Reworking a nanobody against an archaeal death-on-curing toxin

An aspartate on one of the target's helices sat at the centre of the modelled site, hydrogen bonded to the backbone of a nanobody loop. The target was a type II toxin-antitoxin system death-on-curing family toxin from a Candidatus Aenigmatarchaeota archaeon. All structures and outcomes here were computed rather than measured, with binding judged from the predicted interfaces.

The target sequence: MKIEYPSVDDIINANKKAVELLRATKAEKHEILAPKYKIEEIIEKAKGCEGSIKKKAAFLLVEINRKHLFASANKRTSFLVSADFLLANEGKIPLKRKEDVKFLIEIREGKRDLEEVIRWLDG

The starting nanobody, numbered sequentially rather than by an antibody scheme: QVQLVESGGALVQPGGSLRLSCAASGFTLSLYPVRWYRQAPGKEREWVAGMGIVMPSPSYEDSVKGRFTISRDDARNTVYLQMNSLKPEDTAVYYCNVAMDGEYWGQGTQVTVSS

Predicted complex (target, then binder):
């Protein structure tokens, strides 16, 4: 079965949506900090990653969370991209809860390994 | 208050078509991924189709690919499932689902495909 991957533009637009969805009164901006080839490298590594759809989703989440591709909303972008990847390939959407924000912060801080992220995405 | 209401289910002959609707209230539907599920009597609820907010292509369970189309009307805060070339095995209660801070489900709409 063919796996559907996000494009560079999909990831960029996910950040735009992440800024729009979570900004109430604050001046957050959709702004790309990394050159597009860095985003392309993440996608290509996900394609080359051996393993399950969930392992690939976890890889995308961790990389986007940690790489500081955007001026803001990198954690939220990482969740949106990984959630859409799971939906496109397995029909699953990870639940959003208060603990989910803390977990995303812990990923950025290096406190979570990939196996923990896989289990977290599985539910 | 978050609410999802499915409608459009009916009795149809094999080969027929139906369009299901899922009207959302209490939130902006286009900001969240949306899914259709179905449940036949005595079976587990199964995923049918999904539409995200990041990737442009909707996704479908293999048995409905090419026959079913999910779409969204932002102005009406409604998601649709167009079902063509209906078969008896499509008989089920159809549910829409949104995942936000939890999973939200409608009450379902019955589709029956029978001669």
């Amino acid at each position: 079965m063919k796996i559907e991957y996000p494009s560079v533009d999909d990831i960029i637009n996910a950040n735009k949506k992440a800024v729009e969805l979570l900004r109430a009164t604050k001046a957050e901006k959709h702004e790309i900090l990394a050159p597009k080839y860095k985003i392309e490298e993440i996608i290509e590594k996900a394609k080359g990653c051996e393993g399950s759809i969930k392992k690939k989703a976890a890889f995308l989440l961790v990389e986007i969370n940690r790489k500081h591709l955007f001026a803001s909303a990198n954690k939220r972008t990482s969740f949106l991209v990984s959630a859409d990847f799971l939906l496109a390939n397995e029909g699953k959407i990870p639940l959003k809860r208060k603990e989910d924000v803390k977990f995303l912060i812990e990923i950025r801080e290096g406190k979570r390994d990939l196996e923990e992220v896989i289990r977290w995405l599985d539910g | 208050q978050v609410q999802l209401v499915e409608s459009g289910g009916a009795l149809v002959q094999p080969g027929g078509s139906l369009r299901l609707s899922c009207a959302a209230s209490g939130f902006t539907l286009s900001l969240y991924p949306v899914r259709w599920y179905r449940q036949a009597p005595g079976k587990e609820r199964e995923w049918v189709a999904g539409m995200g907010i990041v990737m442009p292509s909707p996704s479908y369970e293999d048995s409905v690919k090419g026959r079913f189309t999910i779409s969204r009307d932002d102005a009406r805060n409604t998601v649709y499932l167009q079902m063509n070339s209906l078969k008896p095995e499509d008989t089920a209660v159809y549910y829409c689902n949104v995942a936000m801070d939890g999973e939200y489900w409608g009450q379902g709409t019955q589709v029956t495909v029978s001669s």

That aspartate, Asp84, bonded to the nanobody's Ile53, Val54 and Met55 in CDR2, the second binding loop. In CDR1, Leu31 rested against the target's Leu21, while CDR3 reached the target's Ile93 and Leu95.

Scoring the first mutant, Thr28 to Asp in CDR1 with Gly102 to Arg in CDR3, suggested better predicted binding. The contacts did not explain why. Position 28 had no lasting contact before or after, and the arginine, like the glycine, only grazed the target's Leu95. Elsewhere, the binder's Leu31 gained target Leu22, and its Glu103 left target Leu95. Both replacements were kept.

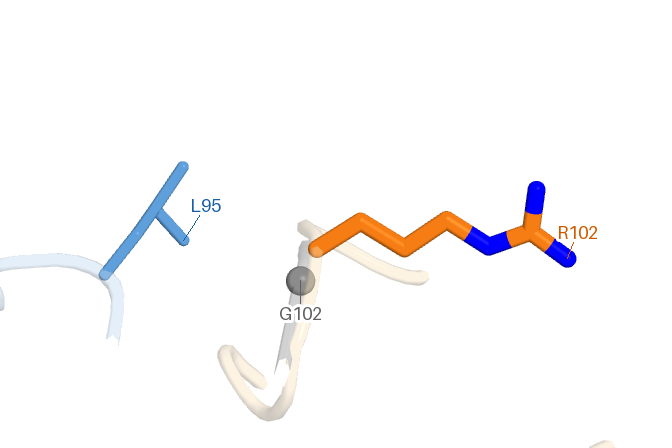
Gly102 to Arg beside target Leu95, with the old side chain in gray, the new one in orange and the target in blue. Throughout, dashed lines are the polar contacts of just the one model drawn; the text follows the consensus of the predictions, so the two can differ.

The binder with Ile53 to Thr and Ser59 to Lys, both in CDR2, was predicted to underperform the best design so far. Threonine kept the backbone bond to target Asp84 and touched Lys17. Lysine still lay against target Ala88 but lost serine's hydrogen bond to the backbone of Leu87, a job that may suit a short hydroxyl better than a long, flexible amine.

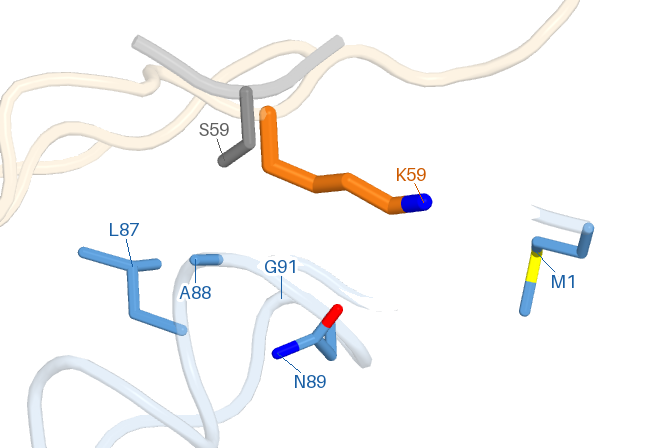
Ser59 to Lys, with target Leu87, Ala88 and Gly91.

The likely effect of Pro33 to Tyr in CDR1 and Met55 to Lys in CDR2 was far weaker modelled binding. Tyrosine kept proline's contact with target Ile93 and added a hydrogen bond to Asp84. Methionine had spread across the target's Glu4, Tyr5, Pro6, Asp84 and Ala88, whereas lysine reached only Asp10, forming a salt bridge. That charge pair may have been poor compensation for the lost packing and backbone bond to Asp84, though the tyrosine could share the blame.

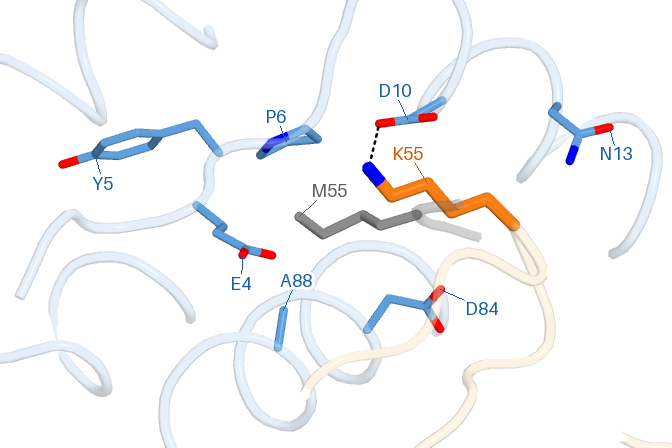
Met55 to Lys among target Glu4, Tyr5, Pro6, Asp10 and Asp84.

Scoring Leu31 to Arg in CDR1 with Asp101 to Ile in CDR3 pointed to poorer predicted binding. Leucine had touched the target's Leu21 and Leu22, but arginine held only Leu21, and its charge perhaps suited that greasy patch less well. Isoleucine brushed more of the target than aspartate had, without settling anywhere.

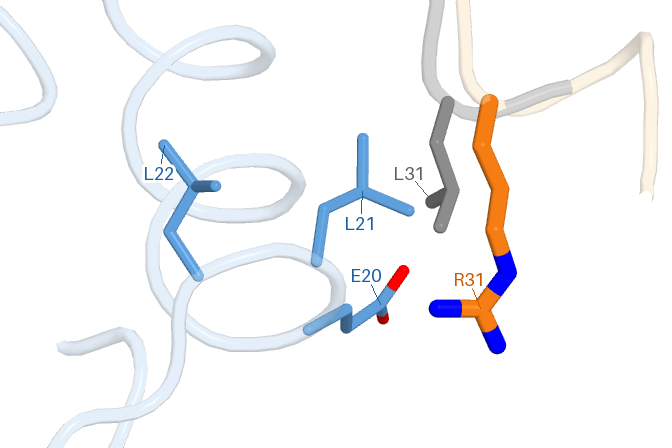
Leu31 to Arg near target Glu20, Leu21 and Leu22.

The mutant with Arg35 to Gln in CDR1 and Ser59 to His in CDR2 fell short of the best design so far in the predictions. The shorter glutamine retained target Ile93 but gave up Leu87 and a hydrogen bond to the Gly91 backbone. Histidine bonded to the backbone of target Ala88 instead of Leu87. Either change could have carried the cost.

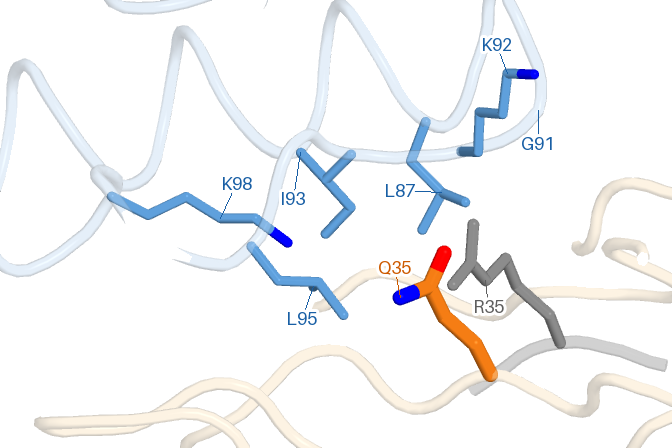
Arg35 to Gln, with target Leu87, Gly91 and Ile93.

The expected effect of Gly52 to His and Met55 to Trp, both in CDR2, was much weaker binding. Where glycine had hardly met the target, histidine touched Asp84, Leu87 and Ala88 and hydrogen bonded to the aspartate. Tryptophan kept methionine's partners and added target Asp10 and Phe85. However, the binder's Ile53 lost its backbone bond to Asp84, suggesting that the extra bulk disturbed the loop's seating.

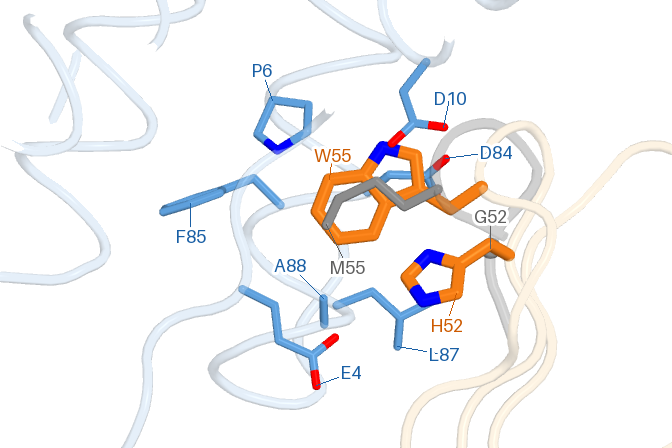
Met55 to Trp and Gly52 to His around target Asp84, Phe85, Leu87 and Ala88.

Scoring Ile53 to Phe alone suggested far poorer predicted binding. Phenylalanine kept the backbone bond to target Asp84, added one to Lys17 and leaned on Leu80. Its CDR2 neighbours seemed to pay for the ring: Val54 lost target Val81, Met55 lost target Tyr5, and Ser59 lost its bond to target Leu87.

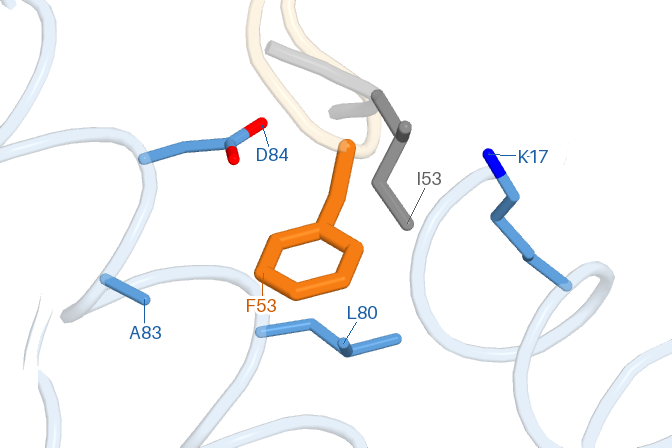
Ile53 to Phe beside target Lys17, Leu80 and Asp84.

The binder with Val54 to His was predicted to trail the best design so far by a wide margin. Valine had nestled among the target's Asp10, Ala14, Leu80, Val81 and Asp84. The mutant could not be placed reliably, so its contacts were unknown, but a larger, polar ring plausibly did not fit this space between helices.

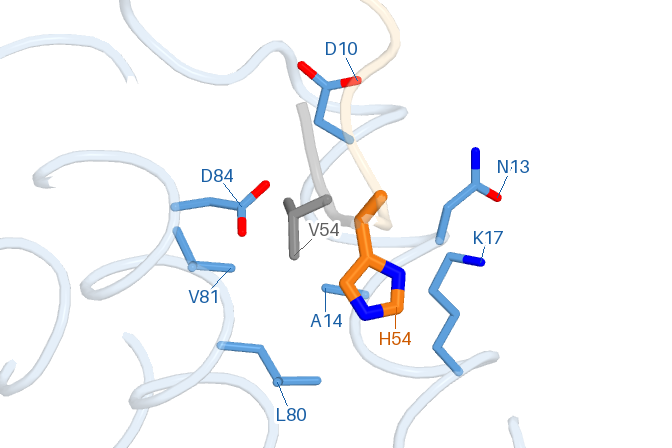
Val54 to His laid onto the earlier design's pose, with target Asp10, Ala14, Leu80, Val81 and Asp84.

The likely effect of Gly52 to Leu with Ser59 to Tyr was a large drop in computed binding. Leucine pressed against target Asp84, Leu87 and Ala88, while tyrosine touched Leu87 and Gly91 without serine's hydrogen bond. The binder's Met55 came away from target Glu4 and Tyr5, again suggesting that bulk in one part of CDR2 displaced another.

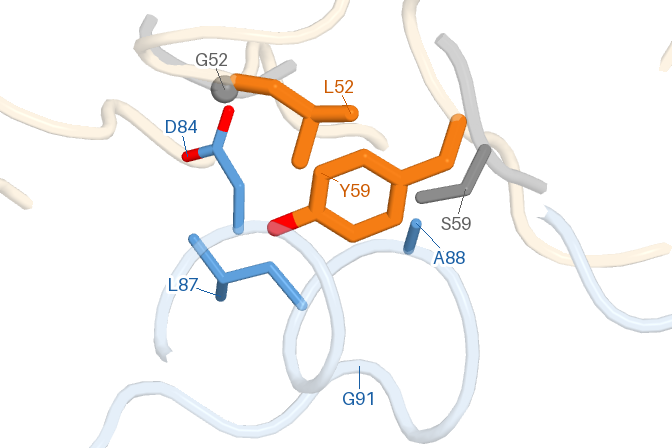
Ser59 to Tyr and Gly52 to Leu, with target Asp84, Leu87, Ala88 and Gly91.

Scoring Val54 to Leu in CDR2 with Arg102 to Tyr in CDR3 indicated much poorer predicted binding, and no dependable arrangement of the complex emerged. The arginine had been peripheral and the valine closely surrounded, so leucine's extra carbon was the likelier cause, though it was not tested alone.

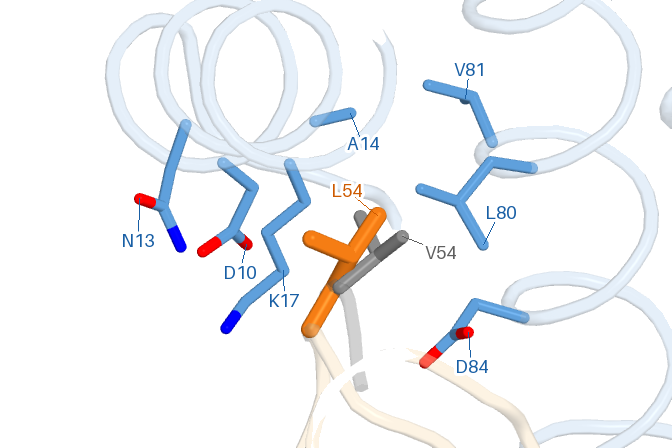
Val54 to Leu among target Ala14, Leu80, Val81 and Asp84.

The binder with only Gly52 to Glu was computed to fall far below the best design so far. Its position on the target was uncertain. Glycine had sat just off the target's Asp84 and Leu87, so glutamate could have brought both crowding and charge repulsion.

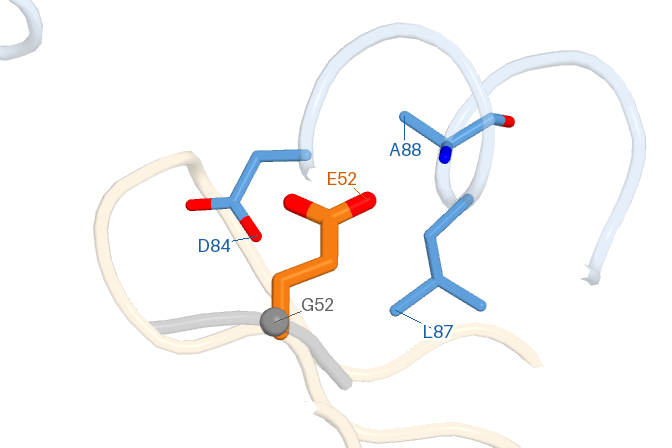
Gly52 to Glu near target Asp84, Leu87 and Ala88.

The expected effect of Leu31 to Phe in CDR1 was stronger binding. The ring kept target Leu21 and exchanged Leu22 for Glu20, perhaps because a broad, flat face lay well along that helix. The binder's Ser30 gained a backbone bond to target Lys17, and its framework Trp47 bonded to the backbone of target Gly91 and touched Lys92. Its Pro33 and Arg35 left target Ile93, and Arg35 lost its own bond to Gly91. This mutant became the best design so far.

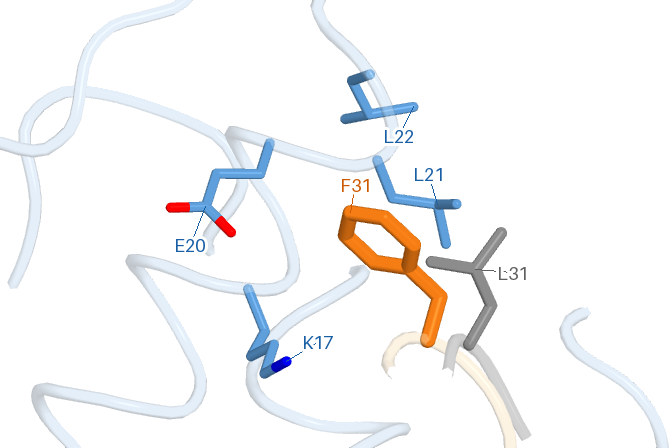
Leu31 to Phe beside target Lys17, Glu20, Leu21 and Leu22.

Scoring Gly52 to Phe with Pro56 to Leu, both in CDR2, suggested far poorer modelled binding, with no trustworthy placement. Glycine had only skimmed target Asp84 and Leu87, and proline target Asp10. Both residue types have unusual backbone preferences, so they may have mattered mainly for the loop's shape.

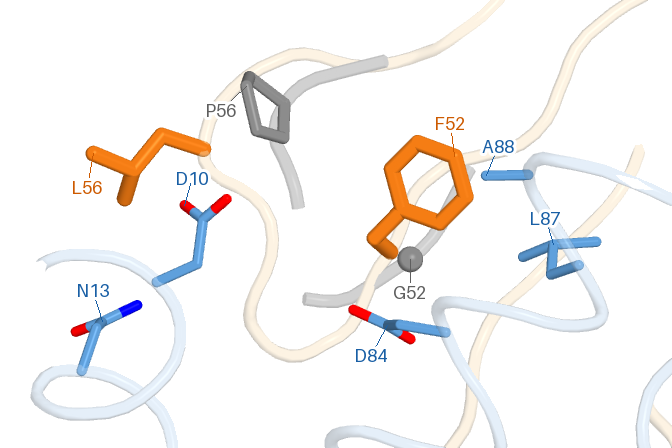
Gly52 to Phe and Pro56 to Leu, with target Asp10, Asp84 and Leu87.

The binder with Phe31 to Met in CDR1 and Ser57 to Tyr in CDR2 was predicted to underperform the best design so far. Methionine held target Leu21 but not Glu20, and the binder's recent gains at Ser30 and Trp47 disappeared. Tyrosine still touched target Glu4 but lacked serine's hydrogen bond to it, probably because its hydroxyl sat much farther out.

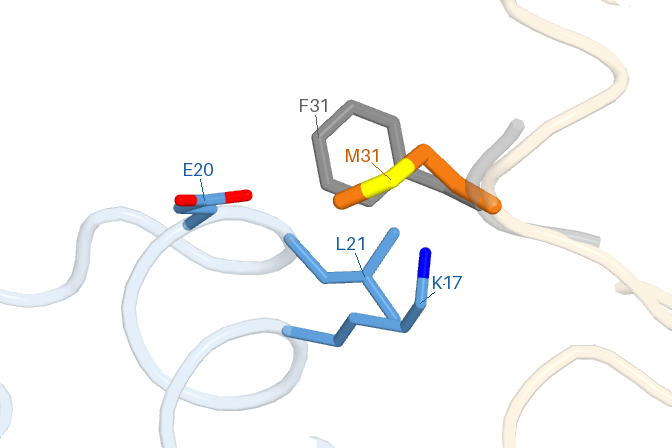
Phe31 to Met near target Lys17, Glu20 and Leu21.

The likely effect of Phe31 to Asp and Pro33 to Ala, both in CDR1, was weaker computed binding. Aspartate kept target Leu21 but lost Glu20, whose like charge may have repelled it. Alanine touched target Ile93 where proline had touched Leu87, and the binder's Trp47 lost its bond to target Gly91 and its contact with Lys92.

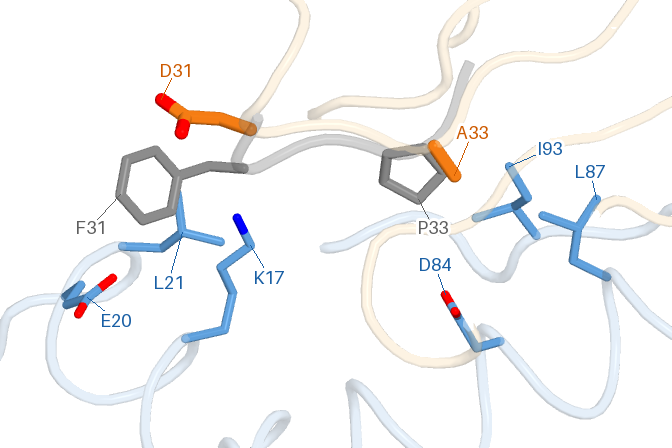
Phe31 to Asp and Pro33 to Ala, with target Glu20, Leu21, Leu87 and Ile93.

Scoring Ser57 to His in CDR2 with Arg102 to Lys in CDR3 pointed to poorer predicted binding. Histidine lost the hydrogen bond to target Glu4 and scarcely reached that residue. Lysine preserved the charge at a position with little contact, which made the missing serine the more plausible explanation.

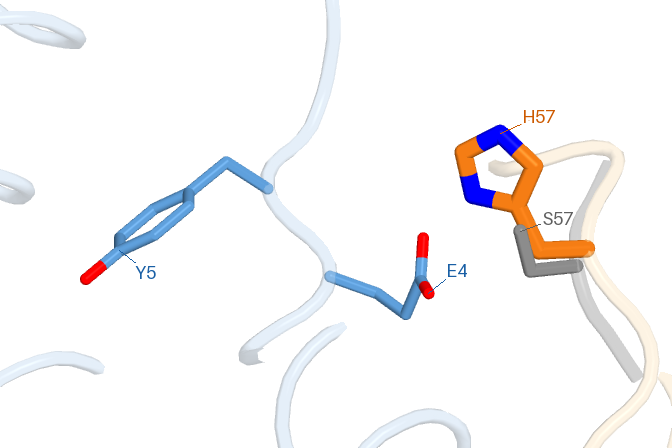
Ser57 to His beside target Glu4 and Tyr5.

The binder with Gly52 to Ser alone lagged far behind the best design so far in the predictions, and its contacts could not be read with confidence. Even a small, neutral side chain was costly beside target Asp84, implying that the loop needed glycine's lack of bulk or its backbone freedom.

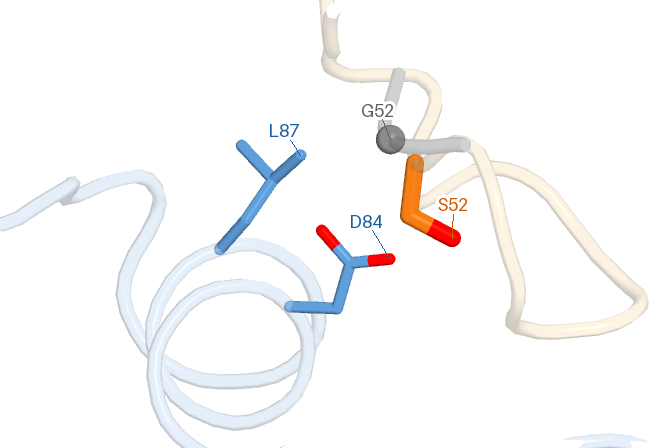
Gly52 to Ser near target Asp84 and Leu87.

The expected effect of Pro33 to Ala in CDR1 with Ile53 to Val in CDR2 was stronger binding. Alanine eased away from target Leu87, while valine kept target Lys17 and the backbone bond to Asp84 and added Leu80. The binder's Ser30 gained a side-chain bond to target Lys17, and its Val54 reached target Asn13, though some contacts elsewhere lapsed. The smaller residues may have let the loops settle better, but neither was tested alone. Both were kept.

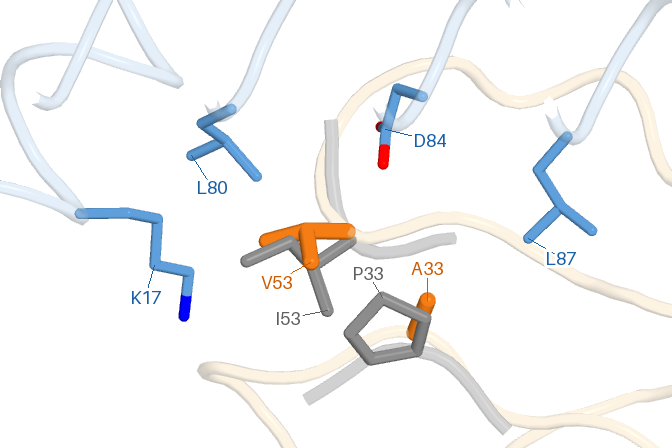
Ile53 to Val and Pro33 to Ala, with target Lys17, Leu80, Asp84 and Leu87.

That mutant was the best overall, carrying Thr28 to Asp, Leu31 to Phe, Pro33 to Ala, Ile53 to Val and Gly102 to Arg. Its interface was confidently modelled, and it was predicted to bind far better than the starting nanobody.

The final sequence: QVQLVESGGALVQPGGSLRLSCAASGFDLSFYAVRWYRQAPGKEREWVAGMGVVMPSPSYEDSVKGRFTISRDDARNTVYLQMNSLKPEDTAVYYCNVAMDREYWGQGTQVTVSS

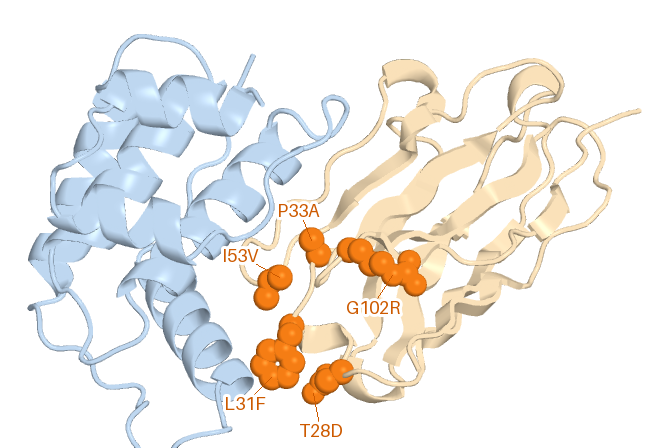
The whole final complex, with the target in pale blue, the binder in pale orange and side chains that differ from the start as orange spheres.

Against this target, the predictions favored a CDR2 that offered the backbone of positions 53 to 55 to the target's Asp84. That went with glycine at binder position 52, compact branched hydrophobic residues at 53 and 54, and methionine at 55 lying across the target's Glu4, Tyr5 and Pro6. They also favored serines at 57 and 59, bonding to target Glu4 and the Leu87 backbone. In CDR1, the preferred combination was Ser30 bonding to target Lys17, an aromatic ring at 31 against target Glu20 and Leu21, a small residue at 33 and arginine at 35.

The clearest things to avoid in the binder were any side chain at 52, a large ring at 53 and a residue bigger than valine at 54. Charge at 31 or 55 and larger replacements for the serines also looked unfavorable, though only in paired replacements. Extra contacts from a bulky CDR2 residue brought no predicted benefit when its neighbours lost theirs.